A phenylalanine sits on a loop of this leucine-rich repeat protein from Brachyspira, offering a binder an aromatic ring among largely polar neighbors. The sequence used here may be a single domain of the protein.

Target: MTDNDFHKLIKWAENNQAYNISSMTKKQIISAKELNLSTLDINRIPIEIFKLTNIEKLYLSFNYIEKIPKQIKNLKKLKVLDISANNIKVIPKEIFDLEMLEYLNISNNYIDKIDNDIESL

The starting point is a 63-residue minibinder: MTLFEKYEELREKHRETRSKFRKSGDQKLFEEAEKIAEEIRNIYNELAKVDPRFRQNIIKLKK

Every structure and outcome below is a model's prediction, untested by experiment.

That phenylalanine is the target's F62. The binder's two helices cover it and reach toward the target's Q17 and D41, while a short strand near the binder's tail pairs with the target's backbone around L104. Each design applies one or more swaps to the incumbent, the best binder so far.

## Design 1: Y44V/K62N

Y44V/K62N produces looser predicted binding than the incumbent. The binder's Y44, on the second helix, rests against the target's F62 and N108, whereas its K62, in the tail, has no lasting partner. The variant cannot be placed reliably, so its new contacts are unknown. Losing the tyrosine ring is a plausible cause, though the swaps come together.

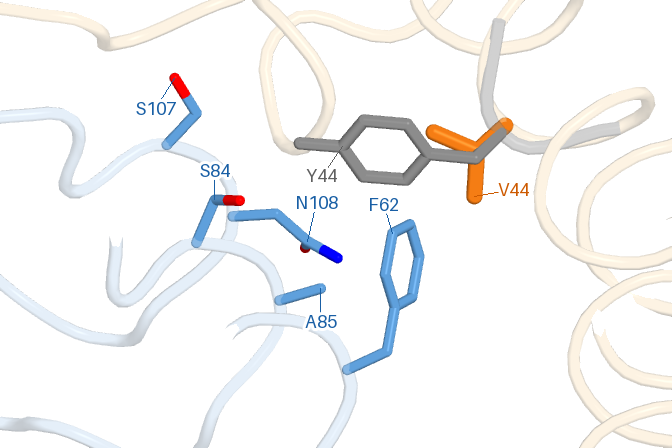
Y44V laid onto the earlier design's pose near the target's F62 and N108, with the old side chain gray, the new one orange and target residues blue. Only one of the repeated predictions is pictured each time, with dashes for its possible hydrogen bonds; the text follows the consensus of the predictions, so the two can differ.

## Design 2: I58E

Predicted binding by the I58E variant resembles that of the incumbent. On the binder's strand, isoleucine lies against the target's Y103 and N105. Glutamate keeps both contacts and adds hydrogen bonds to Y103 and, through its backbone, to S107. Nearby, the binder's N57 and I59 lose some packing, so gains and losses may cancel. The starting design stays.

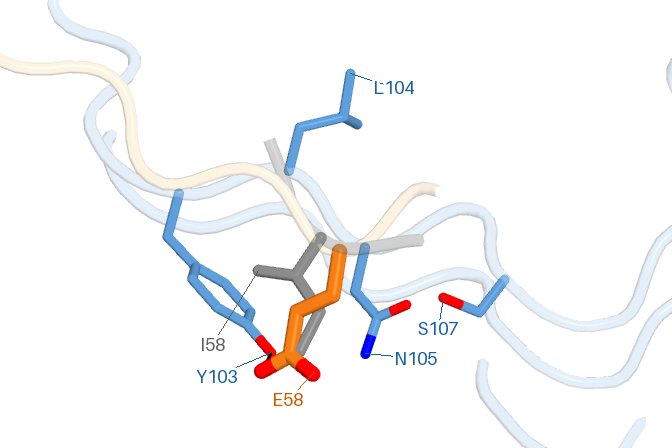
I58E beside the target's Y103, N105 and S107.

## Design 3: Y44I

For binding to the target, Y44I is predicted to be detrimental. No dependable placement emerges, but this time the loss belongs to position 44 alone. Isoleucine is hydrophobic too, which suggests that covering the target's F62 and N108 takes the reach or flat face of a ring.

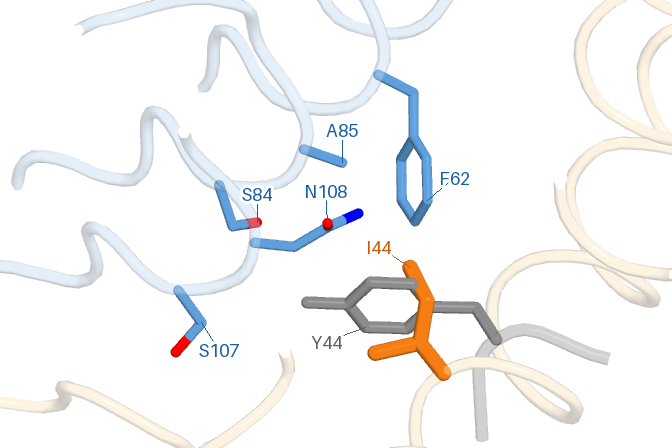
Y44I near the target's F62, S107 and N108.

## Design 4: R18L/Y44V

With R18L/Y44V, the computed result is a loss relative to the incumbent. The binder's R18, on the first helix, forms a salt bridge with the target's D41, hydrogen bonds to Q17 and the N16 backbone, and leans on L40. Leucine's side chain cannot supply those polar bonds. Still, the pose is uncertain and Y44 is also gone, so the blame cannot be divided.

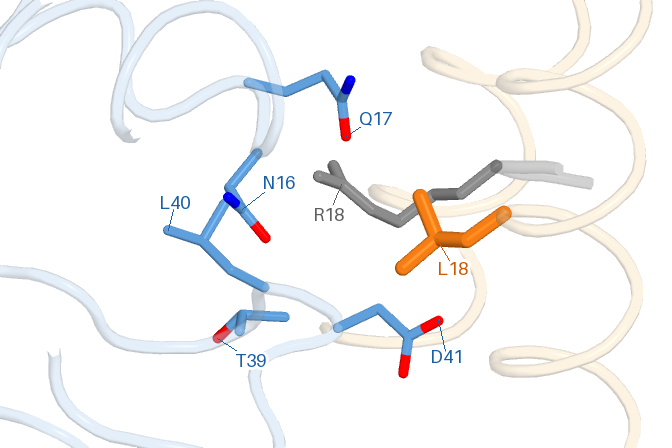
R18L among the target's N16, Q17, L40 and D41.

## Design 5: N57G

The N57G variant's predicted affinity increases. In the loop before the binder's strand, asparagine touches the target's I106 and S107. Glycine gives up that packing and a backbone bond to S107 but keeps the backbone pairing with I106, and the binder's Y44 gains a hydrogen bond to S107. Glycine's flexibility may let the loop settle more comfortably. This becomes the incumbent.

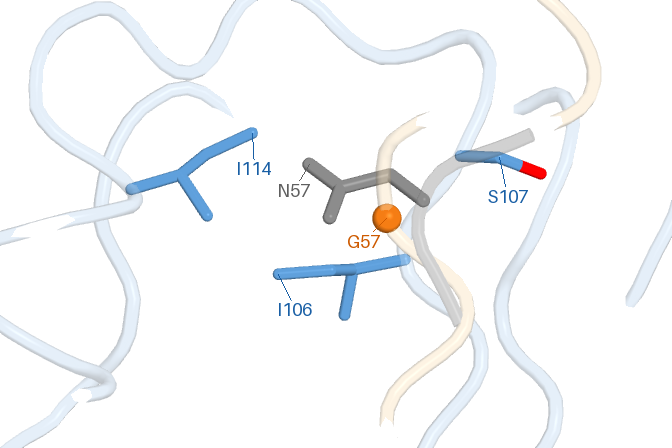
N57G next to the target's I106 and S107.

## Design 6: R22F

The modelled interface with R22F is likely far worse than the incumbent's. The binder's R22, on the first helix, lies against the target's Q17, and the model finds no convincing arrangement with phenylalanine there. A rigid, nonpolar ring may suit this polar patch poorly, though one lost contact hardly explains so large a drop.

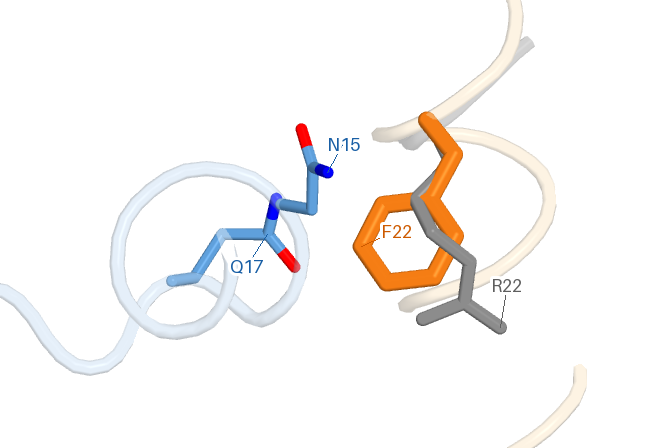
R22F near the target's N15 and Q17.

## Design 7: Y44V/R55I

Y44V/R55I produces much looser predicted binding. The binder's loop residue R55 only grazes the target's S107, while Y44 now hydrogen bonds to that serine as well as covering F62 and N108. Valine has neither ring nor hydroxyl, making it the likelier culprit, but the swaps are not separated and the resulting pose is unclear.

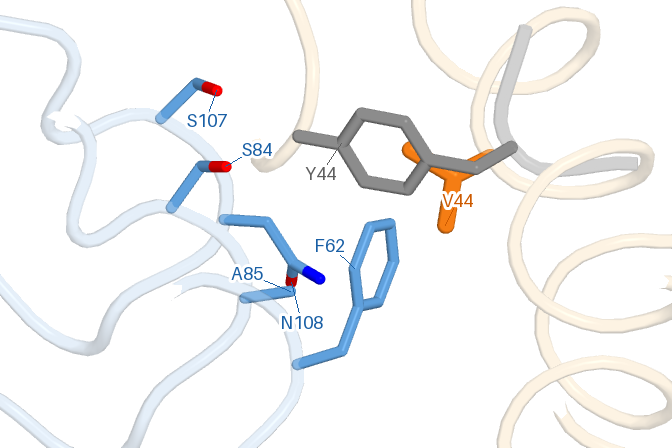
Y44V facing the target's F62, S107 and N108.

## Design 8: Y44R

Predicted binding by the Y44R variant trails far behind the incumbent's. Arginine has length and can donate hydrogen bonds, yet it yields no trustworthy complex. Together with the isoleucine result, this suggests that the space by the target's F62, S107 and N108 favors tyrosine's combination of aromatic face and polar tip.

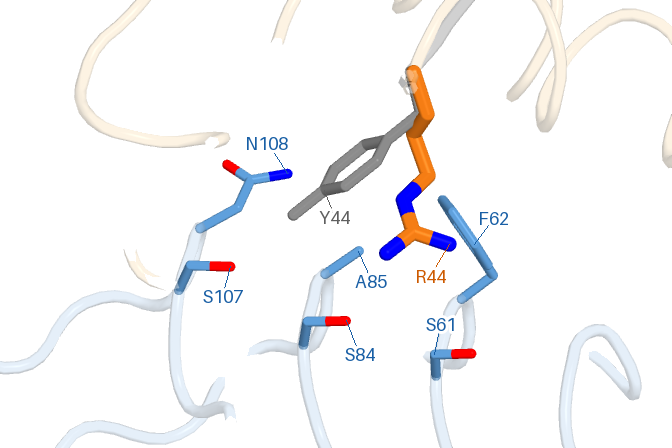
Y44R laid onto the earlier design's pose, near the target's F62, S107 and N108.

## Design 9: R15I/G57W

R15I/G57W is predicted to be detrimental to binding. The binder's R15, on the first helix, rests on the target's Y64, and G57 pairs with the I106 backbone. Isoleucine shortens the first side chain, while tryptophan may crowd the loop. With the variant's position unresolved, either could be responsible.

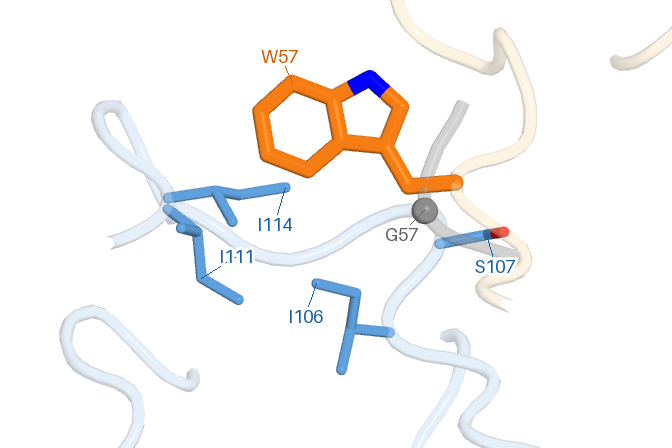
G57W near the target's I106, S107 and I114.

## Design 10: F21L

For F21L, the computed result is a large gain over the incumbent. Both side chains touch the target's Q17 from the first helix, so the contact changes lie elsewhere. The binder's R22 gains hydrogen bonds to the target's N16 and the backbones of L40 and D41. Meanwhile, the binder's H14 loses its hydrogen bond to D41, and R18 loses its Q17 bond and D41 salt bridge. The smaller leucine may let the helix sit better, and it is carried forward.

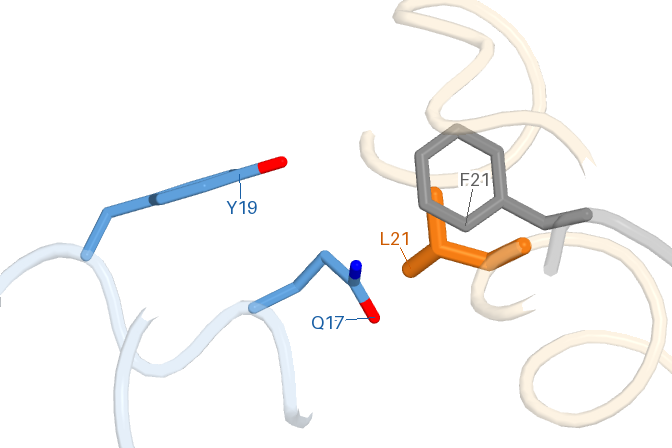
F21L beside the target's Q17 and Y19.

## Design 11: R18A/Q56K

The R18A/Q56K variant's predicted affinity falls sharply. Even without its salt bridge, the binder's R18 bonds to the target's N16 and L40 backbones and lies along L40 and D41. Loop residue Q56 merely brushes the target's S107 and N108. Trimming the arginine seems the greater sacrifice, although the paired swaps and an unreliable pose leave that unproven.

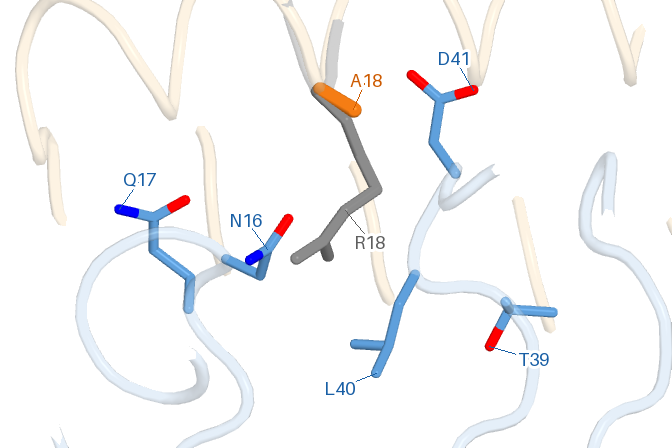
R18A laid onto the earlier design's pose, among the target's N16, L40 and D41.

## Design 12: L61K

The modelled interface with L61K is likely on a par with the incumbent's. Just past the binder's strand, leucine nestles against the target's L101 and E102. Lysine loses that packing but retains the backbone hydrogen bond to E102, which may matter more here than the side chain. The incumbent keeps its leucine.

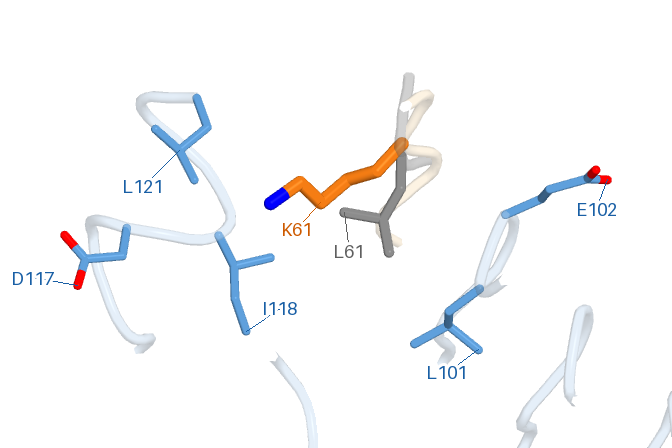
L61K near the target's L101, E102 and L121.

## Design 13: I43T/K63R

I43T/K63R produces tighter predicted binding. Position 43, on the binder's second helix, has no persistent target contact with either side chain. At the binder's tip, lysine touches the target's E102, whereas arginine lies against E99. Both partners are acidic, so the contacts do little to explain the gain or assign it. Both swaps join the incumbent.

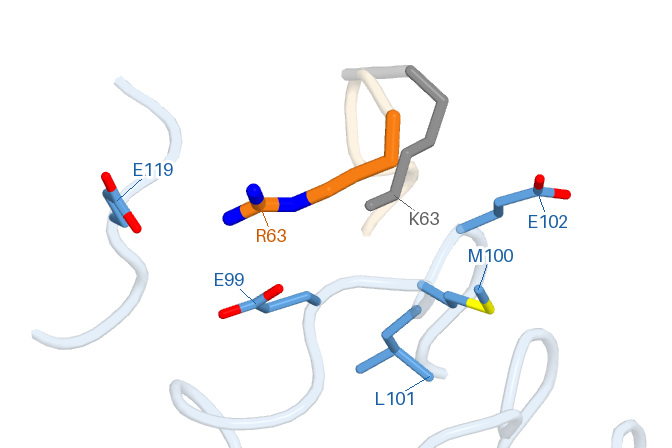
K63R near the target's E99 and E102.

## Design 14: L21I/F54S

Predicted binding by the L21I/F54S variant falls well short of the incumbent's. Isoleucine at 21 still touches the target's Q17. In the binder's loop, serine keeps F54's backbone bond to the target's S107 but loses its packing on N108. The binder's Y7 and Y44 also lose hydrogen bonds to N108 and S107, respectively, despite new contacts at the target's Q17, Y19 and T39. The ring may brace this corner, but L21I could contribute too.

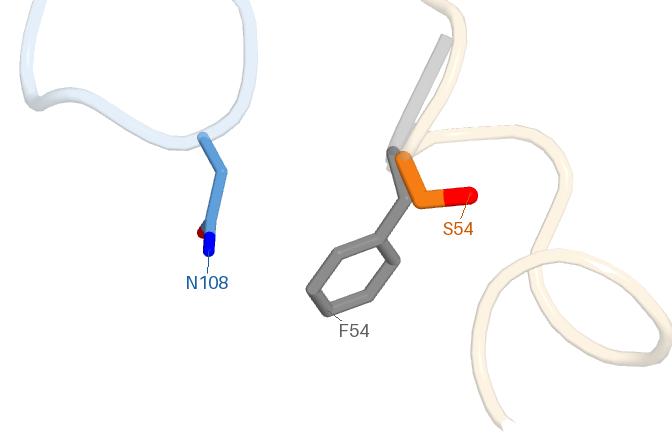
F54S beside the target's N108.

## Design 15: L61I/R63K

L61I/R63K is predicted to be neutral for binding. Isoleucine preserves leucine's contacts and also reaches the target's L121. Lysine trades arginine's packing on the target's E99 for a bond to its backbone and contacts with M100 and L101. The swaps may offset each other or both matter little, and neither is kept here.

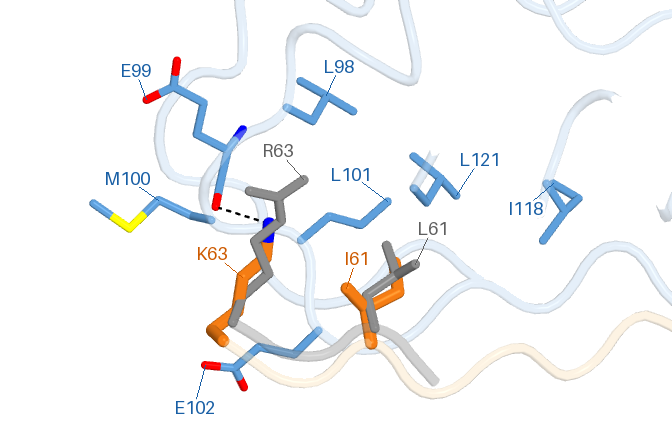
L61I/R63K along the target's E99, M100, L101, E102 and L121.

## Design 16: R55S/L61I

With R55S/L61I, the computed result is a gain over the incumbent. Serine, like arginine, scarcely meets the target's S107, while isoleucine again adds L121. The binder's R53 gains a backbone pairing with the target's N108, and its I59 loses contact with I106. A reseated loop, better tail packing or both may be at work. Both swaps are kept.

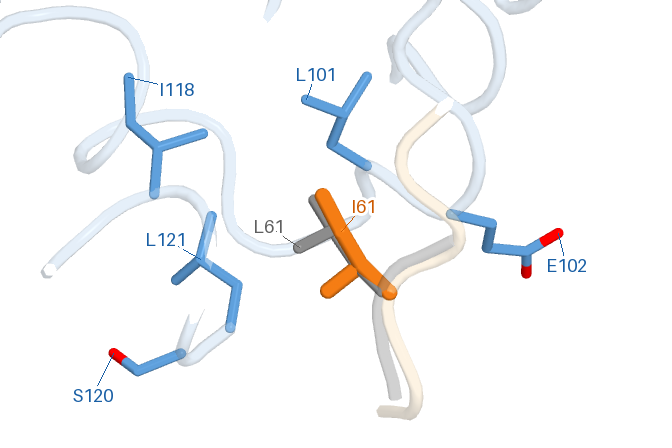
L61I near the target's L101, E102 and L121.

## What this target wants

The overall best is design 16, which carries F21L/I43T/R55S/N57G/L61I/K63R. It is predicted to bind far better than the starting design, with a confidently modelled interface.

Final sequence: MTLFEKYEELREKHRETRSKLRKSGDQKLFEEAEKIAEEIRNTYNELAKVDPRFSQGIIKIKR

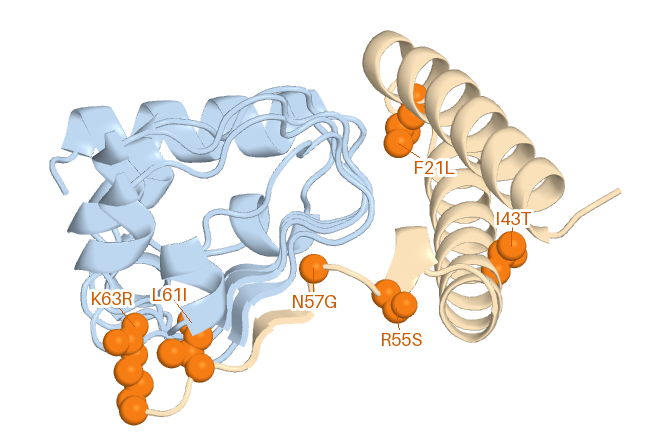
The final complex, with the target pale blue, the binder pale orange and side chains that differ from the start as orange spheres.

The predictions favor tyrosine at binder position 44, covering the target's F62 and N108 and bonding to S107. The binder's Y7, R11, I40 and R41 also surround F62, though they are never varied. On the first helix, the favored design has arginines at 15, 18 and 22 around the target's acidic D41, and leucine in place of phenylalanine at 21.

The loop and tail do best with phenylalanine at 54, glycine at 57 and backbone pairing with the target's E102, L104, I106 and N108. Positions 58 and 61 each tolerate a charged side chain, while T43, S55, I61 and R63 are supported only in pairs.

The clearest swaps to avoid are isoleucine or arginine at 44 and phenylalanine at 22. Valine at 44, isoleucine at 21, tryptophan at 57 and removal of R15, R18 or F54 are also suspect, although each appears only alongside another swap.